The starting design is a 118-residue nanobody (VHH) that does not sit in any reliably modeled position on its target, a CdiI immunity protein domain-containing protein from Nocardioides. Every structure and binding outcome described here is computed, not measured.

Target sequence: MPRTPAFEQLGGAYFHQDWPYDFETPQDVVEDFFRDEPDAGPELLDQVEQLLAAGLTDDELGQAMQRAGFCLDPTGLGLTNRVWLEDLARLAREQIGQEPTSRG

Starting nanobody: EVQLVESGGGLVQPGGSLRLSCAASDYGFSIRVMGWYRQAPGKGREFVAAIWRSGTTYYADSVKGRFTISRDNSKNTVYLQMNSLRAEDTAVYYCAAFIYRGGWEPYWGQGTQVTVSS

Predicted complex (target, then binder):
């Protein structure tokens, strides 16, 4: 069982400094994470919803992502940190409602 | 280094349509992310829509169903089709392009005014 919380595992291990060379979009990175960690959805969703509900500014949300190890800056990609985190929450909800796909 | 030229803004009545265009200067490869932002008088700049080179799109909730972003990768040109325009859509609309070079580098256009008024 992983000991690193899901948000920090996603940030530190999957959104590493070279992710833009390996993946076209941030969603592709999240999907790769869920292929490896198919049961991480509930923990990830809980962490992201807590951040979204904490009354933080968009800059403070970005700082939380940096502390978790993300080499992803949504504002540098034309999004806000909030819009991206809301999309991450939606992806986590979809993962909870789905079984992992088998490798083809 | 990348220069963006917006066009298509103007004055329209509520319920009308406009199509914004934004062309990036010749760059030698397709830009990974292009998008649109807007700033109404007295307000902060607001995300409107973005499109990745792959075709993946993102929209602000306030414009979903009314606005459509598209792109022509061969011309590094992004479009915003704005339908069912409302007074609250009045703003300066800015085009943006994002290029990865060991970090994401943003490039912004000068903005084009959209005014929705009867």
């Amino acid at each position: 069982m992983p000991r690193t919380p899901a948000f920090e595992q996603l940030g530190g291990a999957y959104f590493h400094q070279d992710w833009p060379y390996d993946f076209e979009t941030p969603q592709d990175v999240v999907e790769d994470f869920f292929r490896d960690e198919p049961d991480a959805g509930p923990e990830l969703l809980d962490q992201v919803e807590q951040l979204l509900a904490a009354g933080l500014t968009d800059d403070e949300l970005g700082q939380a992502m940096q502390r978790a190890g993300f080499c992803l800056d949504p504002t540098g990609l034309g999004l806000t940190n909030r819009v991206w985190l809301e999309d991450l929450a939606r992806l986590a909800r979809e993962q909870i409602g789905q079984e992992p796909t088998s490798r083809g | 280094e990348v220069q963006l030229v917006e066009s298509g803004g103007g004055l329209v009545q509520p319920g009308g349509s406009l199509r914004l265009s934004c062309a990036a200067s010749d760059y030698g490869f397709s830009i990974r992310v292009m998008g649109w932002y807007r700033q109404a008088p007295g307000k902060g700049r607001e995300f409107v829509a973005a499109i990745w080179r792959s075709g993946t799109t993102y929209y602000a909730d306030s414009v979903k169903g009314r606005f459509t972003i598209s792109r022509d990768n061969s011309k590094n040109t992004v479009y915003l089709q704005m339908n069912s325009l409302r007074a609250e859509d009045t703003a300066v609309y800015y085009c943006a392009a994002f290029i990865y070079r060991g970090g994401w580098e943003p490039y912004w256009g000068q903005g084009t005014q959209v005014t929705v008024s009867s």

Residues are numbered sequentially along each chain, not by an antibody scheme. Each round makes a substitution in the incumbent, the best nanobody so far.

Round 1 makes Tyr100→Val in CDR3, exchanging a large aromatic side chain for a small branched one. Without a settled pose, the tyrosine has no known partners. Against the target, the substitution makes for a worse predicted binder. The variant cannot be placed reliably either, so no contacts explain the result.

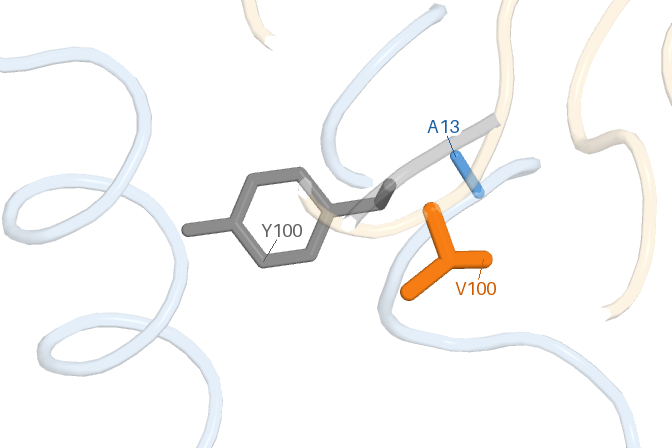
Tyr100→Val near target Ala13, with the old binder laid onto the new pose, the old side chain in gray, the new one in orange and the target residue in blue. Dashes in these pictures mark polar contacts in a single prediction; the discussion ignores those that don't recur across predictions.

Round 2 tries Trp52→Leu in CDR2, replacing a broad ring whose contacts are likewise unknown. Predicted binding suffers. The pose is still uncertain and offers no structural reason, and the starting design remains the incumbent.

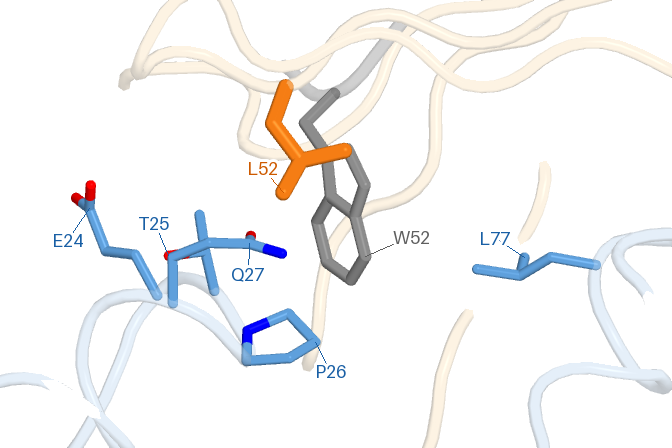
Trp52→Leu with target Glu24, Thr25, Pro26, Gln27 and Leu77.

Round 3 makes Val33→Ile in CDR1, adding one carbon to a hydrophobic side chain with no assignable partner. Under this substitution, computed affinity goes up, and the variant becomes the incumbent. The nanobody now has a defined pose, with Ile33 resting against target Leu77. The extra reach may help it settle on a hydrophobic patch.

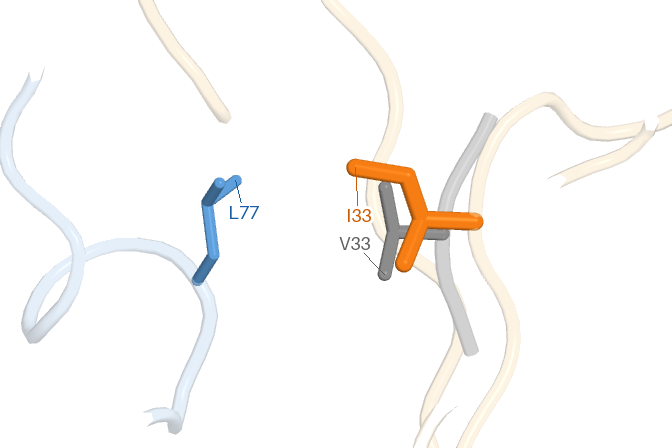
Val33→Ile beside target Leu77.

Round 4 tests Tyr100→Phe in CDR3, where the tyrosine lies against target Pro20 and Tyr21. Removing the hydroxyl makes for a better binder in the model, and the change is carried forward. Phe100 keeps both partners, while the nanobody's Arg32 gains a hydrogen bond to the backbone of target Glu24. The ring probably supplies the useful packing, and a hydroxyl can be costly to bury without a partner.

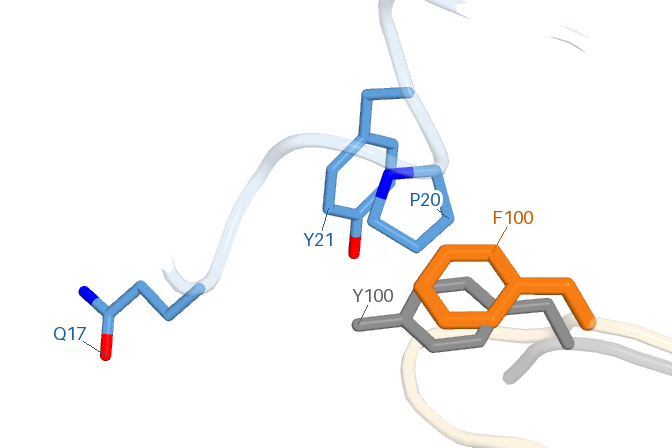
Tyr100→Phe with target Gln17, Pro20 and Tyr21.

Round 5 makes Phe98→Leu, removing a CDR3 ring that covers target Leu77 and Gly78. Modeled binding suffers, so Phe98 stays. Leucine reaches only target Leu77, and a hydrogen bond to target Gln27 passes from the nanobody's Thr56 to its Tyr58. Glycine leaves its backbone exposed, and a flat ring may cover that surface better than a branched chain does.

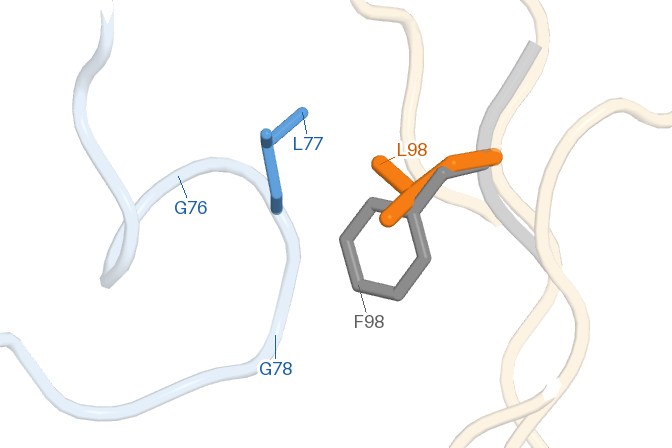
Phe98→Leu with target Gly76, Leu77 and Gly78.

Round 6 tries Tyr58→His in CDR2, where the tyrosine touches target Leu79, Val83, Trp84 and Asp87. Predicted affinity holds roughly steady, and the incumbent is retained. The smaller, more polar ring keeps all of those partners except Trp84, and the nanobody's Thr56 loses its hydrogen bond to target Gln27. Neither lost contact appears essential.

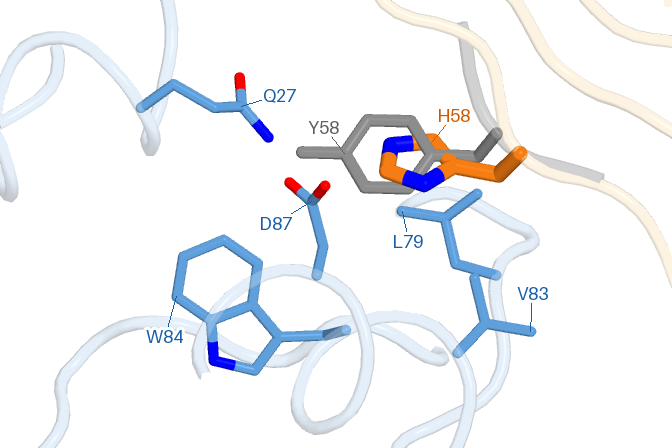
Tyr58→His among target Gln27, Leu79, Val83, Trp84 and Asp87.

Round 7 makes Ser54→His at a CDR2 position that only grazes target Thr25. This makes for a worse predicted binder and is set aside. Histidine packs against that threonine, but the hydrogen bond from the nanobody's Thr56 to target Gln27 disappears. Since round 6 loses the same bond without evident cost, the added bulk is the likelier problem.

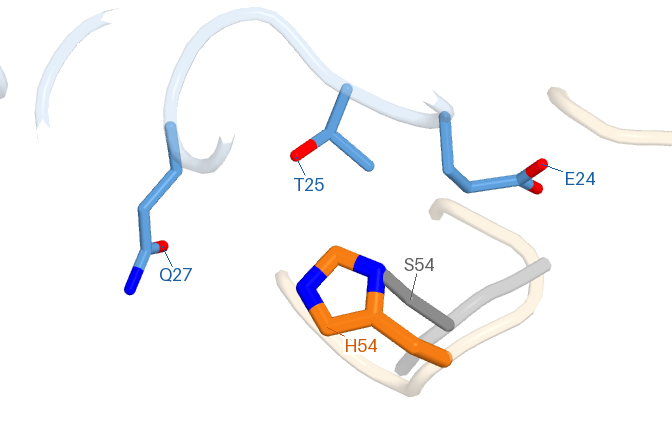
Ser54→His with target Glu24, Thr25 and Gln27.

Round 8 tests Tyr58→Ser, taking away the ring that spans target Leu79, Val83, Trp84 and Asp87. Computed binding is essentially unaffected, and Tyr58 stays. Serine gives up the packing and forms a hydrogen bond to target Asp87, while the nanobody's Thr56 again lets go of target Gln27. The new bond may compensate, or the ring may contribute less than its many neighbors suggest.

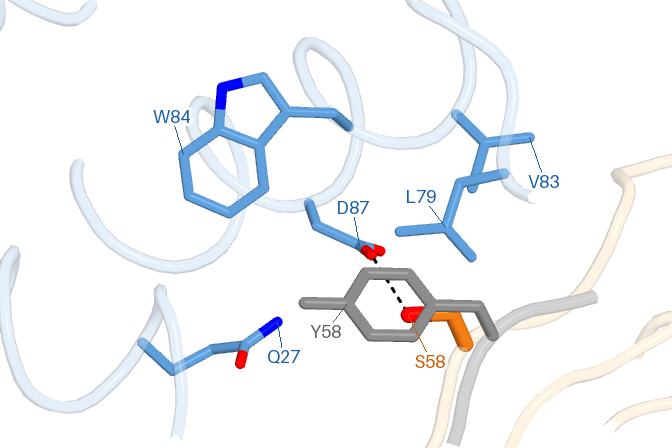
Tyr58→Ser among target Gln27, Leu79, Val83, Trp84 and Asp87.

Round 9 makes Arg53→Ser in CDR2, where the arginine lies along target Glu24 and forms a salt bridge with it. Expected affinity for the target goes up, giving a new incumbent. Ser53 hydrogen-bonds to the same glutamate, and the link between the nanobody's Thr56 and target Gln27 is lost. A salt bridge is not automatically the best option: a short hydroxyl side chain may satisfy the carboxylate without the cost of immobilizing a long, flexible arginine.

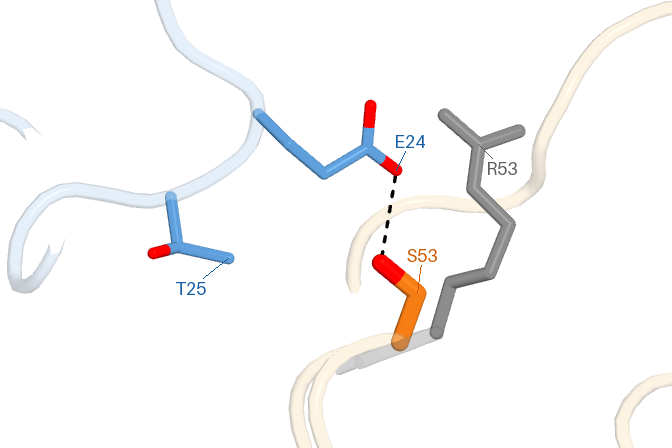
Arg53→Ser beside target Glu24 and Thr25.

Round 10 tries Phe100→Leu, replacing the CDR3 ring that meets target Pro20 and Tyr21 with an aliphatic chain. The substitution makes for a far worse modeled binder, and Phe100 is kept. Leucine still touches both residues, but the nanobody's Trp104 comes away from target Trp19, and its framework Phe47 from target Val83. Aromatic faces pack well on proline and tyrosine, so the ring may set an orientation on which other contacts depend.

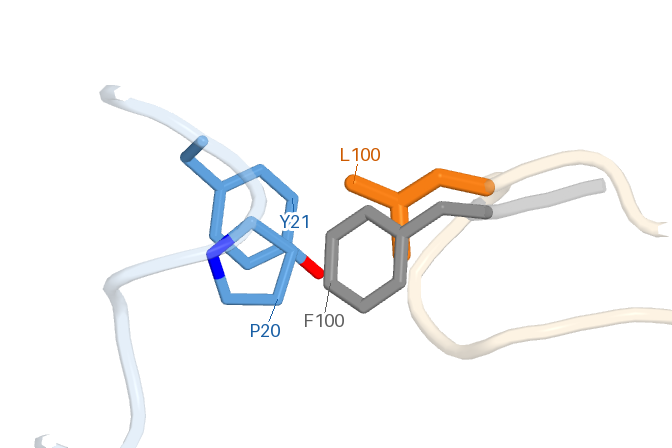
Phe100→Leu with target Pro20 and Tyr21.

Round 11 makes Trp52→Phe in CDR2, where the tryptophan rests on target Thr25, Pro26 and Leu77. Predicted binding is about the same, so the incumbent stands. Phenylalanine keeps those partners and adds target Leu79, while the nanobody's Ile33 and Phe98 regain contact with target Leu77 and Gly78, respectively. A smaller aromatic seems adequate in this setting, though the added contacts bring no clear gain.

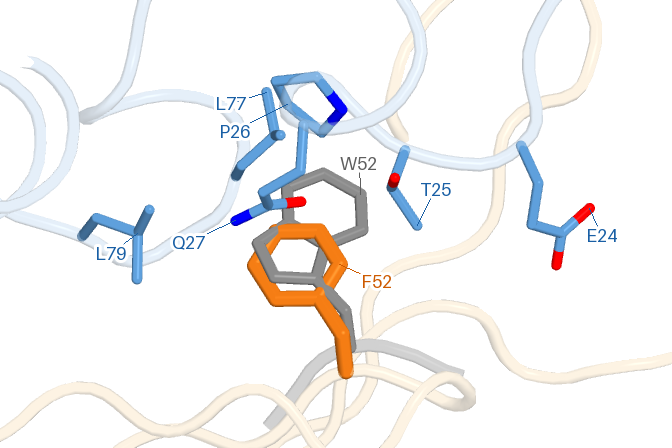
Trp52→Phe with target Glu24, Thr25, Pro26, Gln27, Leu77 and Leu79.

Round 12 tests Gly103→Thr at a CDR3 position with no persistent target contact. Under this substitution, computed affinity holds about steady, and the glycine remains. Threonine finds no lasting partner either, although the nanobody's Arg32 picks up packing against target Pro20. The position probably lies too far from the target for this side chain to matter much.

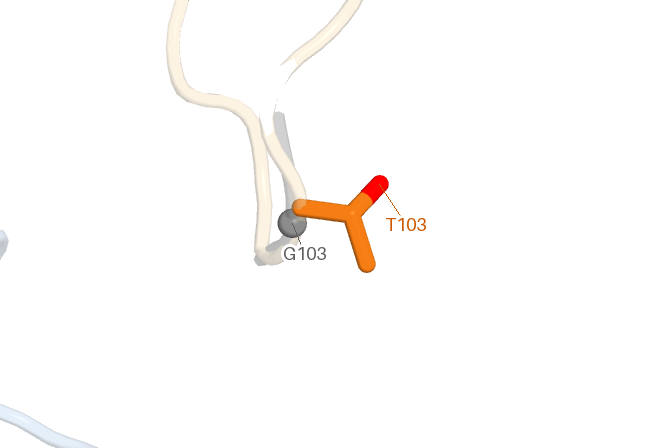
Gly103→Thr, with no target residue close enough to be drawn.

Round 13 makes Arg32→Ser in CDR1. The arginine donates hydrogen bonds to the backbone of target Pro20, Phe23 and Glu24, and also packs against Glu24 and pairs with its charge. The change makes for a far worse predicted binder and is dropped. Serine keeps only the packing and backbone bond at Glu24. The nanobody's Ser54 gains contacts with target Thr25 and Gln27, but its framework residues Tyr37 and Phe47 leave target Gly78 and Val83. Its Asp61 also moves away from the like-charged target Glu86, without rescuing the design. Serine is probably too short to replace a network that holds the whole nanobody in position.

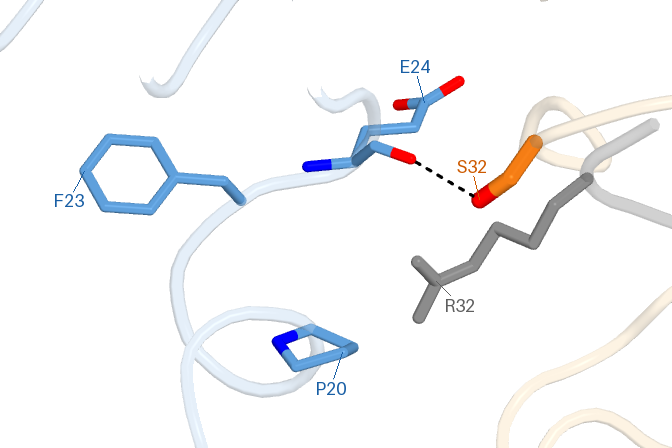
Arg32→Ser with target Pro20, Phe23 and Glu24.

Round 14 tries Arg32→Asp, reversing the charge of the same residue that engages target Pro20, Phe23 and Glu24. Modeled binding suffers severely, and Arg32 stays. The variant no longer has a dependable pose, so its contacts cannot be read. Aspartate's carboxylate cannot donate hydrogen bonds to backbone carbonyls, and it would be expected to repel target Glu24.

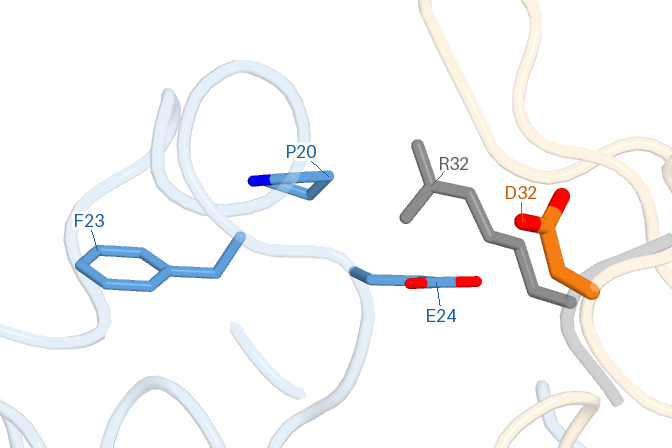
Arg32→Asp with target Pro20, Phe23 and Glu24.

Round 15 makes Ser54→Gly, removing the CDR2 side chain that brushes target Thr25. Predicted affinity goes up, and this variant takes over as incumbent. Glycine touches the threonine just as lightly, so the contacts do not explain the gain. Together with the histidine result, it suggests that the loop prefers minimal bulk here, or a backbone shape that glycine adopts easily.

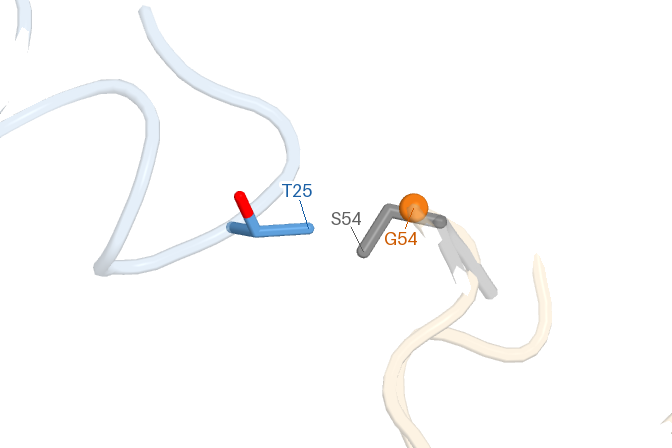
Ser54→Gly beside target Thr25.

Round 16 tests Ile33→Ser in CDR1, where the isoleucine now leans on target Leu79. This makes for a worse computed binder, and Ile33 is retained. Serine has no stable contact with the target. Elsewhere, the nanobody's Phe98 reaches target Gly78, and its Thr56 replaces its Tyr58 in bonding to target Gln27. Isoleucine outperforms both valine and serine, which suggests that reaching the target's leucines takes length as well as hydrophobicity.

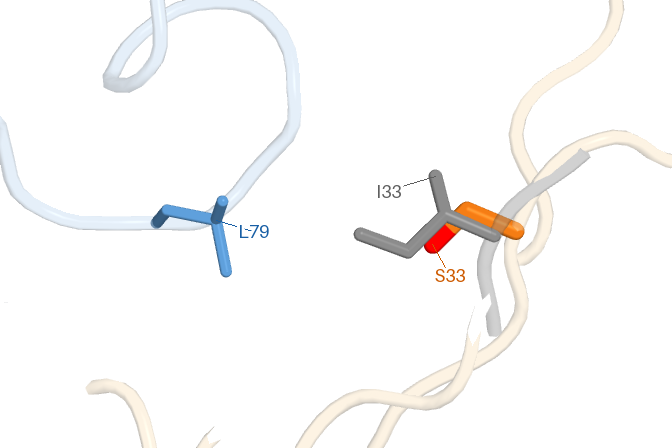
Ile33→Ser beside target Leu79.

Round 17 makes Trp52→Phe in the incumbent that now carries Gly54, where the tryptophan still lies on target Thr25, Pro26 and Leu77. Predicted binding suffers, and Trp52 stays. Phenylalanine keeps the first two partners but trades target Leu77 for Leu79. The nanobody's Tyr58 gains packing with target Trp84 and a hydrogen bond to target Asp87, and its Phe98 meets target Gly78. Losing Leu77 may be what matters, since phenylalanine keeps that contact in round 11. A substitution that is neutral in one background can be costly in another.

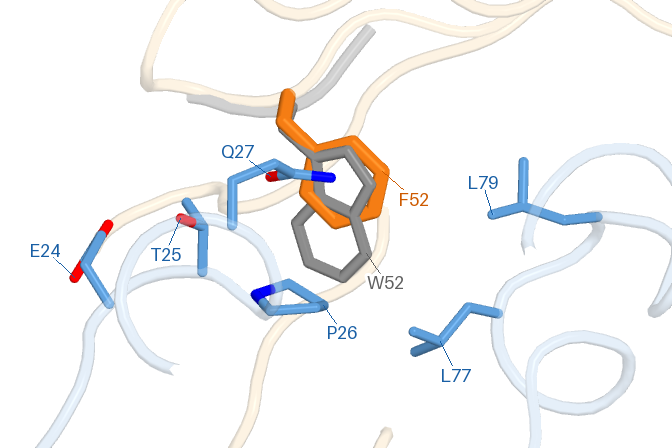
Trp52→Phe with target Glu24, Thr25, Pro26, Gln27, Leu77 and Leu79.

The best design overall is the incumbent from round 15, carrying Val33→Ile/Arg53→Ser/Ser54→Gly/Tyr100→Phe. It is predicted to bind far better than the starting nanobody, and its interface is modeled with confidence.

Final nanobody: EVQLVESGGGLVQPGGSLRLSCAASDYGFSIRIMGWYRQAPGKGREFVAAIWSGGTTYYADSVKGRFTISRDNSKNTVYLQMNSLRAEDTAVYYCAAFIFRGGWEPYWGQGTQVTVSS

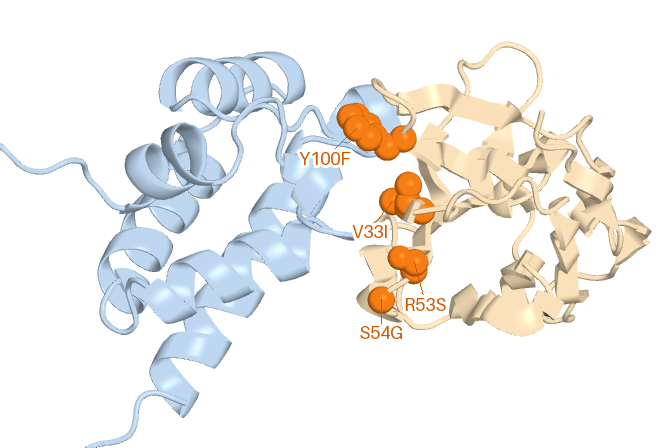
The whole final complex, with the target in pale blue, the nanobody in pale orange and the side chains that differ from the start as orange spheres.

Against this target, the predictions favor a binder anchored by Arg32 and Phe100. The arginine ties together the backbone of target Pro20, Phe23 and Glu24 and matches the glutamate's charge, while the plain aromatic ring covers target Pro20 and Tyr21. Small hydroxyl side chains complete the polar site, with the binder's Ser30 and Ser53 both bonding to target Glu24.

Around target Leu77 and Leu79, the predictions favor substantial hydrophobic side chains: the binder's Ile33, Trp52 and Phe98. Its Trp104 and framework residues Tyr37 and Phe47 extend the packing, though none is tested by substitution. Binder position 54 does best with glycine, while position 58 tolerates histidine or serine and position 103 tolerates threonine.

The changes predicted to cost most are a short or acidic residue at binder position 32 and an aliphatic one at 100. The models also argue against leucine in place of the rings at 52 and 98, a small polar residue at 33, and added bulk at 54.